The target was Ycf3 from Pentapetalae, a protein that helps assemble photosystem I; the sequence used may cover only part of it. Its binding site lay on a pair of helices and the loop joining them, and the binder was a 78-residue miniprotein. Nothing was tested at the bench, so every structure and every effect on binding here is a model's prediction.

Target sequence: MGRSSAQSEGNYAEALQNYYEAMRLEIDPYDRSYILYNIGLIHTSNGEHTKDLEYYCRALERNPFLPQAFNNMVVICHYVRLSPL

Starting binder: DDDLAGLSPENRRRVRAFRRAYSPEAWRNGRLTAGGVAAMRDLFPDAPPEEAEALIERVRRGEITPIRAFLAFLLNLQ

The predicted pose of the binder on its target:
Amino acid sequence: MGRSSAQSEGNYAEALQNYYEAMRLEIDPYDRSYILYNIGLIHTSNGEHTKDLEYYCRALERNPFLPQAFNNMVVICHYVRLSPL
Amino acid sequence: DDDLAGLSPENRRRVRAFRRAYSPEAWRNGRLTAGGVAAMRDLFPDAPPEEAEALIERVRRGEITPIRAFLAFLLNLQ
């Protein structure tokens, strides 16, 4: 599904770069977890489910109080397991 | 606590078990305590016993984290 193909790749790439820079500057483990979660959301929007699951895992390893990241993992894994490819 | 209100009863249980497995009380010297093992079992209630126990042992030894063990279970990655 090419949901994000209409969005500029530059806009998507710029958002990721901004989050990566914020993460490099952030020391607080919980604030880093929210940045990781938002990176995961961008990858989910682009259908990149190997990457989104990795970022949700990294977020949850730092902050177990992100239930939406947990829920997204469950939903995505169900979808990925049942996908033909 | 209200942060769980939008989740199904099953996912509320899973998140609570995950949080217990993440808590400091679940760990001693980098290894799961008996309570940590119990929390991990509550995270995998529908898994075949041998698959669940293998993943839990890897977590106990510090080879993978609780959430990565859960991810492996969800993806059925053997």
């Amino acid at each position: 599904m090419g949901r994000s193909s209409a969005q500029s790749e530059g806009n998507y790439a710029e958002a990721l770069q901004n989050y990566y820079e914020a993460m490099r500057l952030e020391i607080d483990p919980y604030d880093r977890s929210y940045i990781l979660y938002n990176i995961g959301l961008i990858h989910t929007s682009n259908g990149e489910h190997t990457k989104d699951l990795e970022y949700y895992c990294r977020a949850l390893e730092r902050n177990p109080f992100l239930p939406q990241a947990f829920n997204n993992m469950v939903v995505i894994c169900h979808y990925v397991r049942l996908s033909p490819l | 606590d209200d942060d769980l209100a939008g989740l199904s009863p099953e996912n509320r249980r899973r998140v609570r078990a995950f949080r217990r497995a993440y808590s400091p009380e679940a760990w001693r010297n980098g290894r799961l305590t008996a309570g940590g093992v119990a929390a991990m079992r509550d995270l995998f209630p529908d898994a075949p016993p041998e698959e669940a126990e293998a993943l839990i042992e890897r977590v106990r030894r510090g080879e993978i984290t609780p959430i990565r063990a859960f991810l492996a279970f969800l993806l059925n990655l053997q």

On the target, one helix carried Leu53, Glu54, Cys57, Leu60 and Glu61, the loop carried Pro64 and Phe65, and the next helix ran from Pro67 through Phe70, Met73, Val74 and Cys77 to Arg81. The binder's first helix lay against the loop and the target's Phe70, while its fourth reached across both target helices. Both chains had a Phe70, so watch whose is meant. Each variant was compared with the parent sequence, the best design up to that point.

Variant V15A was scored as a predicted gain in affinity and became the parent sequence. In the binder's first helix, alanine rested against the target's Phe70 just as valine had. New contacts appeared elsewhere, between binder Leu7 and target Pro67 and between binder Leu77 and target Arg81. Alanine is smaller and favors helices more than valine, so it may have let this helix settle more comfortably.

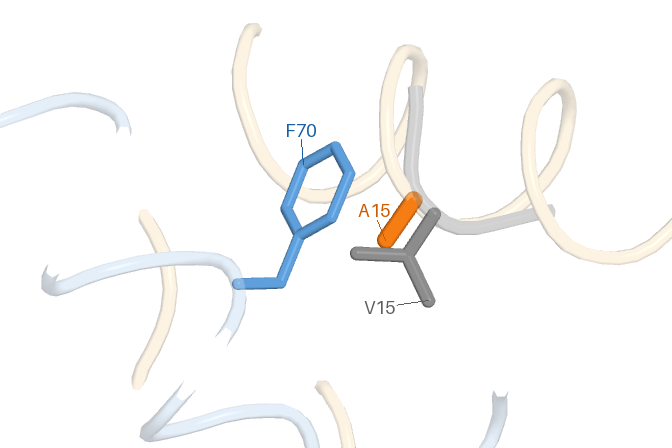
V15A beside the target's Phe70, with the old side chain gray, the new one orange and target residues blue. The close-ups each come from a single predicted structure, whose polar contacts are dashed; some don't hold up in repeat predictions, and the text doesn't count them.

Introducing I67V, L71A and L77I together left predicted affinity about the same, and the parent sequence stayed. In the fourth helix, Val67 kept the target's Cys57, Leu60, Glu61 and Met73 but no longer reached its Phe70. Ala71 only grazed the target, while Ile77, in the tail, still lay against target Arg81 without the earlier backbone hydrogen bond. Binder Leu75 picked up target Leu53 and Val80, perhaps making up for the shorter side chains.

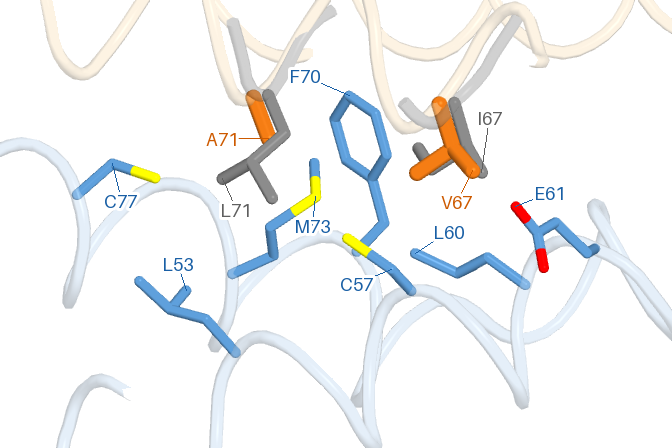
I67V and L71A, with target residues including Leu53, Cys57, Phe70 and Met73.

With P45V, the modelled binding was probably indistinguishable from that of the parent sequence, which was retained. Neither proline nor valine at this binder loop position made steady contact with the target, consistent with the lack of effect.

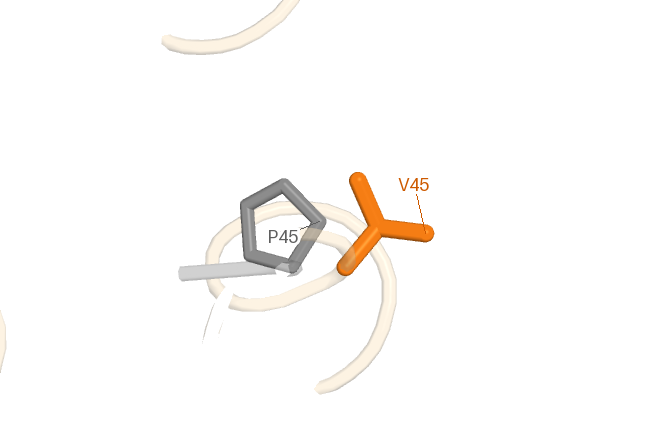
P45V, with no target residue near enough to be drawn.

For F70Y with L77I, the prediction was a binder likely looser than the parent sequence, and both swaps were dropped. The binder's Phe70, in the fourth helix, had touched target Phe70 and Val74; tyrosine kept the former but traded Val74 for Met73. Ile77 lost hold of target Arg81. A hydroxyl is costly to bury among nonpolar groups, and L77I had already appeared in a neutral variant, so suspicion fell on the tyrosine, though this pair could not prove it.

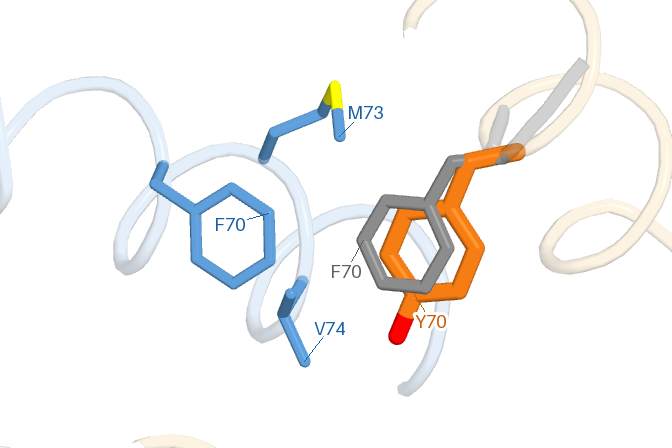
F70Y among the target's Phe70, Met73 and Val74.

F18H, F70N and L75A yielded a binder predicted to grip far less firmly, and it was discarded. His18, in the first helix, retained the contacts with target Leu60, Pro64 and Phe70. In the fourth helix, however, Asn70 scarcely reached the target and Ala75 lost target Cys77. Each swap made a large hydrophobic side chain smaller or more polar, which plausibly weakened the nonpolar interface, but the blame cannot be divided.

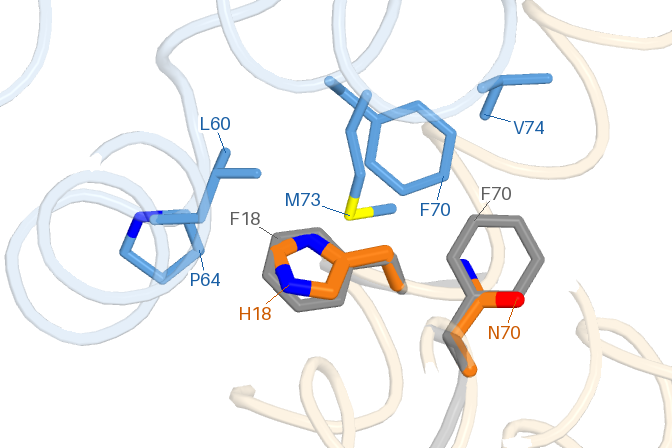
F18H and F70N, with the target's Leu60, Pro64, Phe70, Met73 and Val74.

When D3M was put into the binder, predicted affinity fell, so aspartate stayed. Asp3, in the opening loop, had only brushed target Phe65 and Pro67, whereas methionine lay against Pro67 and Gln68. Meanwhile binder Leu7 left target Pro67, binder Asn11 lost its hydrogen bond to target Asn71, and binder Arg14 left target Phe70. The local gain seems to have disturbed the neighboring contacts.

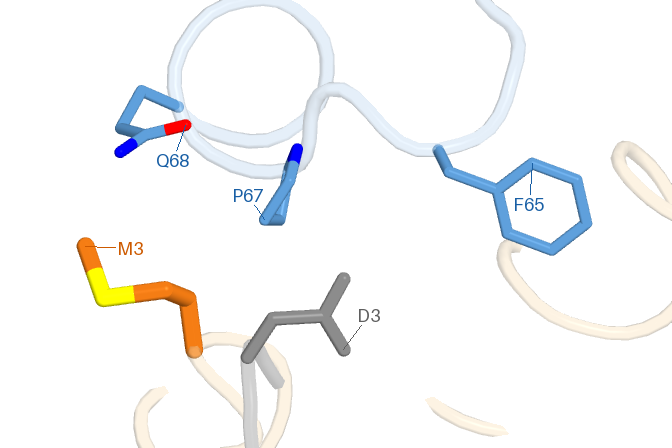
D3M near the target's Phe65, Pro67 and Gln68.

Variant A15W, R19L and L74D came out as a large predicted loss in affinity and was set aside. In the first helix, Trp15 added target Pro67 to its contact with target Phe70, while Leu19 stayed against target Pro64 and Phe65 but could not supply arginine's hydrogen bond to the Pro64 backbone. In the fourth helix, Asp74 gave up target Val74 and formed a salt bridge with target Arg81. That bridge did not rescue the variant; crowding, the missing hydrogen bond and a charge beside nonpolar surface could all have contributed.

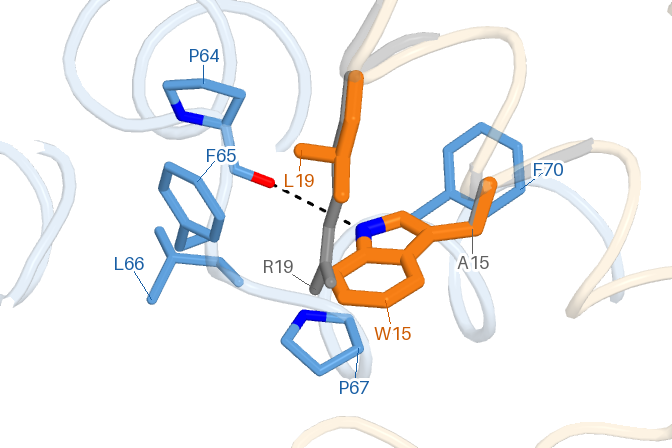
R19L and A15W by target residues Pro64 to Pro67 and Phe70, with the old binder laid onto the new pose.

Introducing L71M kept predicted affinity roughly level, and the swap was not adopted. Methionine held the target's Cys57 and Met73 but let go of Leu53, while binder Leu75 gained target Val80. Together with the earlier alanine, this suggested that position 71 did not depend on leucine's exact shape.

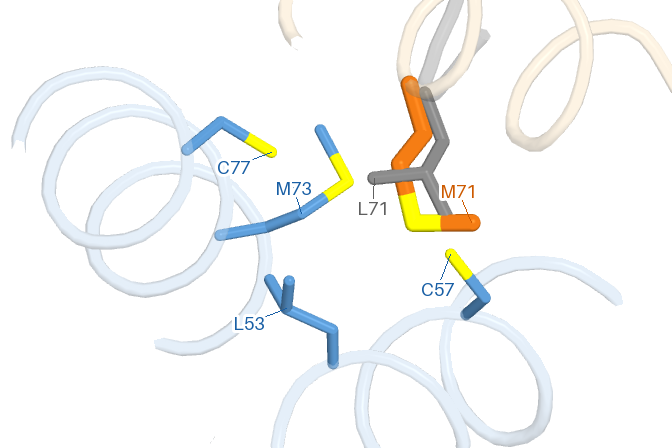
L71M with the target's Leu53, Cys57, Met73 and Cys77.

With D3E and R68E, the modelled binding was probably much looser, and the parent sequence stood. Glu3 touched target Pro67 and made a backbone hydrogen bond with target Asn71. Arg68, in the fourth helix, had formed salt bridges with target Glu54 and Glu61; glutamate removed them and placed a negative charge near Glu61. Repulsion was a natural explanation, although both swaps were present.

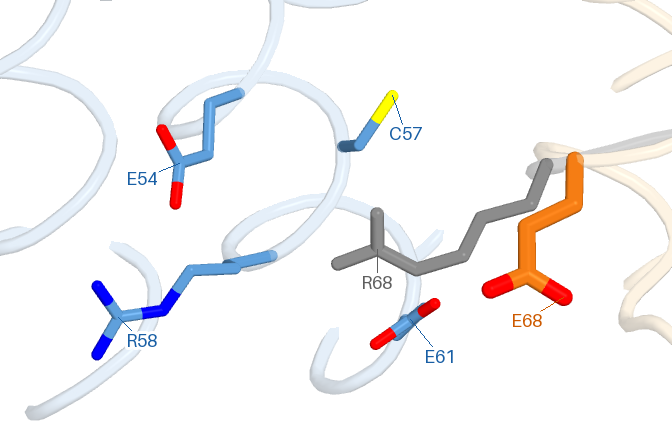
R68E facing the target's Glu54, Cys57, Arg58 and Glu61.

For D3E alone, the prediction was a binder likely looser than the parent sequence, so it too was dropped. Glutamate reached target Pro67, but binder Leu7 lost that residue and binder Asn11 lost its hydrogen bond to target Asn71. Keeping the negative charge was therefore not enough. The loss was smaller than in the preceding pair, suggesting that R68E had added a cost of its own.

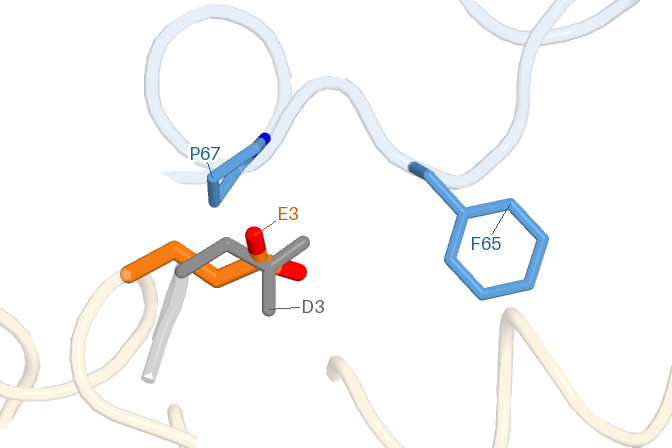
D3E beside the target's Phe65 and Pro67.

D3W yielded a binder expected to grip less firmly, and Asp3 remained. Tryptophan lay against target Pro67, while binder Arg19 lost both its hydrogen bond and its packing with target Pro64. Methionine, glutamate and tryptophan had all made more contact at position 3 and all cost contacts elsewhere, so a short side chain apparently suited this edge.

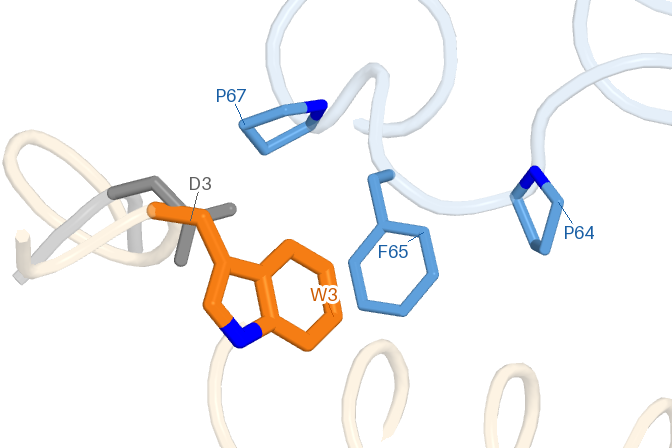
D3W near the target's Pro64, Phe65 and Pro67.

When I67D and L74E were put into the binder, predicted affinity fell sharply, and neither was kept. The model could not place this variant reliably, so its contacts are unknown. In the parent sequence, Ile67 had nestled among target Cys57, Leu60, Glu61, Phe70 and Met73, and Leu74 had covered target Val74 and Cys77. Carboxylates would be expected to suit such largely nonpolar surroundings poorly.

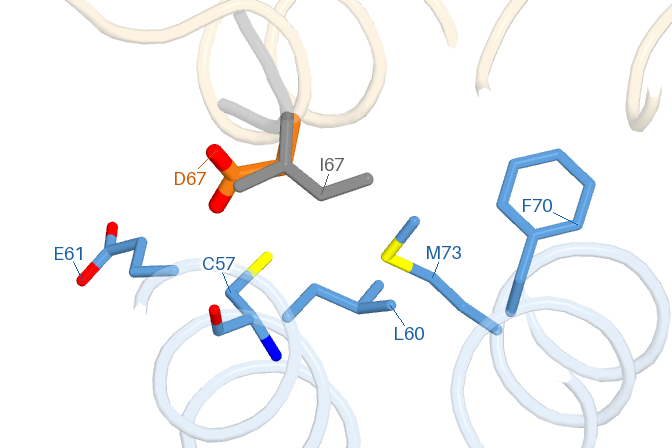
I67D with the target's Cys57, Leu60, Glu61, Phe70 and Met73.

Variant Y22S with Q78P was scored as a predicted gain in affinity and became the parent sequence. In the first helix, Tyr22 had touched target Glu61 and Pro64, and serine kept only Pro64. At the binder's end, Gln78 had skimmed target Arg81, while proline made no steady contact in this model. The contacts do not explain the gain, and neither swap can take the credit alone.

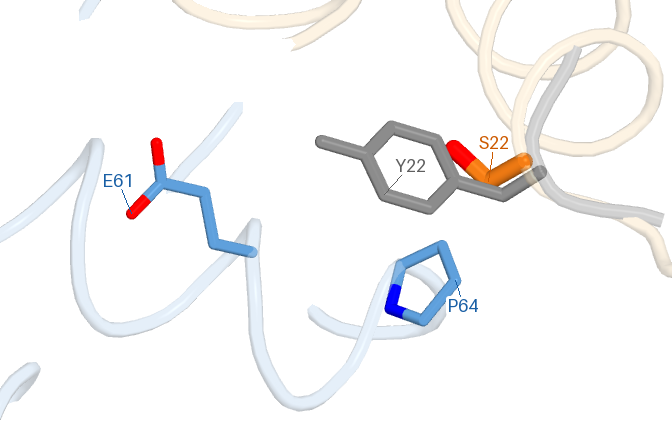
Y22S beside the target's Glu61 and Pro64.

Introducing A15V and R68Y lowered predicted affinity greatly, and the variant was rejected. No dependable binding arrangement emerged. Valine reversed the earlier helpful swap beside target Phe70, and tyrosine lacked the charge to pair with target Glu54 and Glu61, so both may have contributed.

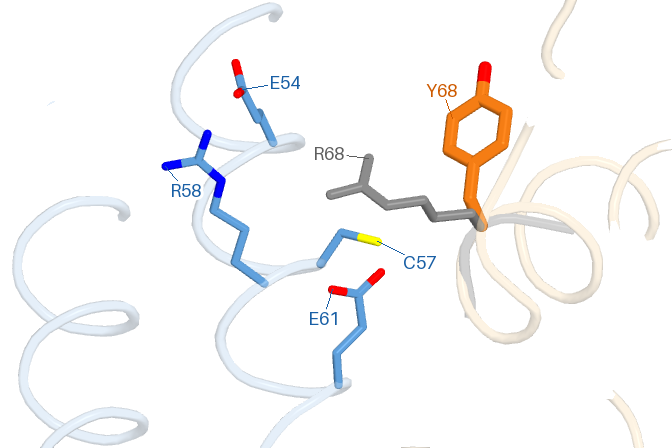
R68Y with the target's Glu54, Cys57, Arg58 and Glu61.

With F44V, L71K and L77Q, the modelled binding was probably tighter, and all three entered the parent sequence. Loop position 44 had no steady target contact before or after. Lys71 retained target Cys57 but gave up Leu53 and Met73, and Gln77 lay against target Arg81, which Leu77 had by then left. The renewed tail contact may have helped, as might a positive charge near the target's acidic helix, but no lysine salt bridge was seen and no swap was isolated.

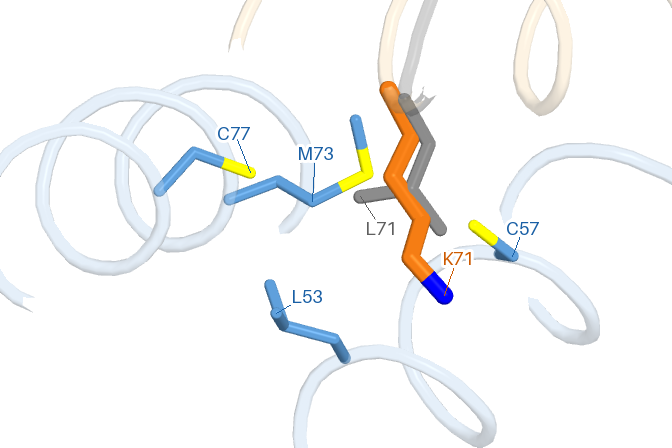
L71K with the target's Leu53, Cys57, Met73 and Cys77.

For R68E alone, the prediction was a binder likely looser than the parent sequence, so arginine stayed. The salt bridges to target Glu54 and Glu61 again gave way to like charges close together, and a new backbone hydrogen bond between binder Gln77 and target Arg81 did not compensate. This single swap supported the inference that the acidic patch favors a positive partner.

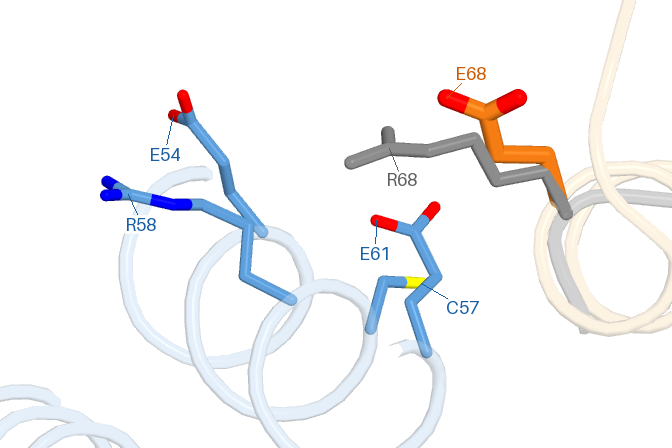
R68E opposite the target's Glu54, Cys57, Arg58 and Glu61.

R14P and L75H yielded a binder predicted to grip far less firmly, with no trustworthy placement, and both were discarded. Arg14 had leaned on target Phe70, and Leu75 on target Cys77 and Val80. Proline could have disrupted the first helix, while histidine would have brought polarity to a hydrophobic contact.

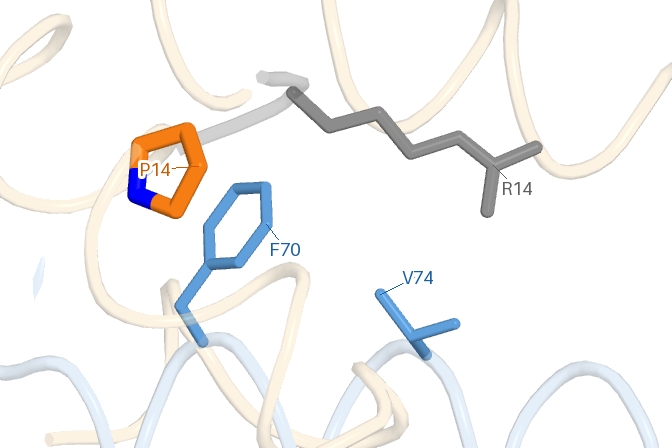
R14P near the target's Phe70 and Val74, with the variant laid onto the earlier design's pose.

When I67V, L75Q and P78D were put into the binder, predicted affinity fell steeply, and the parent sequence held. The position of the binder was again uncertain. Val67 shortened a central side chain, Gln75 replaced the leucine against target Cys77 and Val80, and Asp78 replaced a proline whose backbone now bonded to target Arg81. I67V had been tolerated earlier, when Leu75 extended its contacts, so losing that leucine may have mattered most.

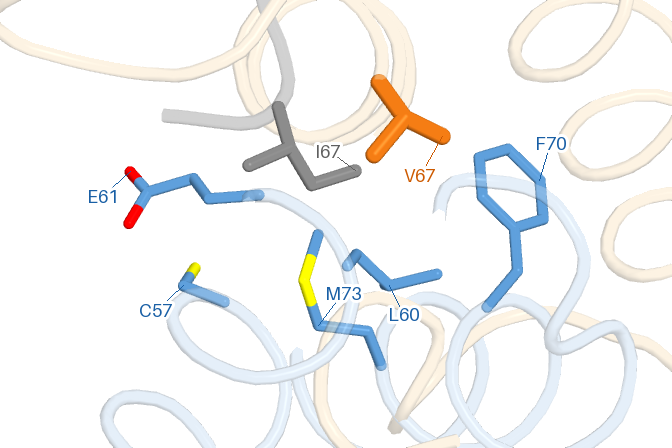
I67V among the target's Cys57, Leu60, Glu61, Phe70 and Met73, with the variant laid onto the earlier design's pose.

Variant F70Y, this time alone, was scored as a large predicted loss in affinity and was not kept. The binder's phenylalanine had sat against target Phe70, Met73 and Val74, whereas the tyrosine variant could not be positioned with confidence. A single added hydroxyl was enough, presumably because this nonpolar patch offered it neither room nor a hydrogen-bonding partner.

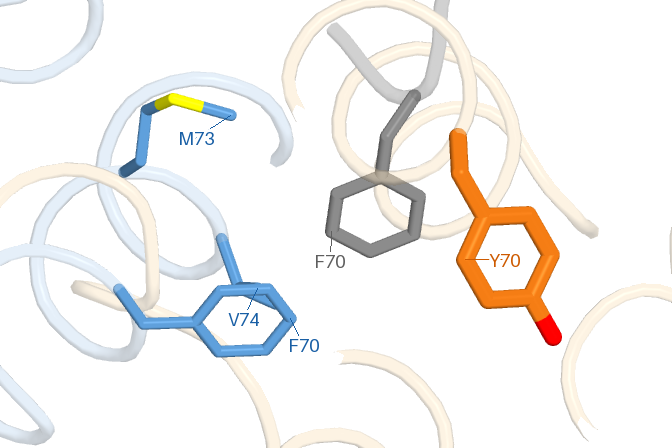
F70Y by the target's Phe70, Met73 and Val74, with the variant laid onto the earlier design's pose.

The best design overall carried V15A, Y22S, F44V, L71K, L77Q and Q78P. It was predicted to bind far better than the starting binder, with a confidently modelled interface.

Final binder: DDDLAGLSPENRRRARAFRRASSPEAWRNGRLTAGGVAAMRDLVPDAPPEEAEALIERVRRGEITPIRAFKAFLLNQP

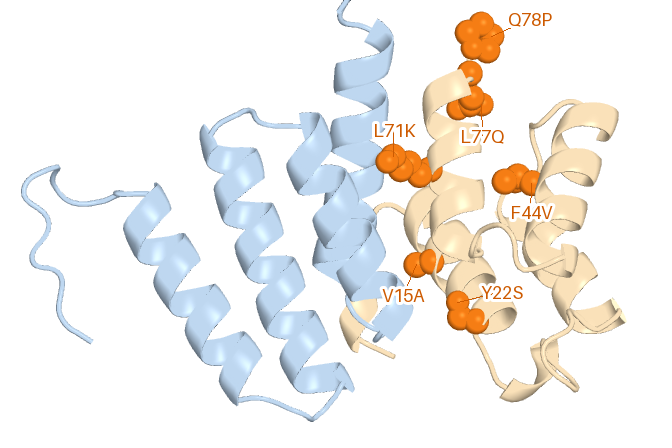
The whole final complex, with the target pale blue, the binder pale orange and side chains that differ from the start as orange spheres.

For this target, the predictions favored a hydrophobic center with charge matched at its rim. The clearest preferences on the binder were phenylalanine at 70, against target Phe70, Met73 and Val74, and arginine at 68, paired with target Glu54 and Glu61. Binder Phe18, Ile67, Leu74 and Leu75 completed the nonpolar face, though the evidence for them came only from combined swaps. Binder Asn11, Arg19 and Thr65 supplied hydrogen bonds to target Asn71, the Pro64 backbone and Glu61, respectively.

The predictions also favored small residues at binder positions 3 and 15, meaning aspartate and alanine, and allowed more freedom at 22, 45, 71 and the tail. They weighed against polar or charged groups in the hydrophobic center, a negative charge at 68, longer side chains at 3 and, less certainly, proline inside the first helix.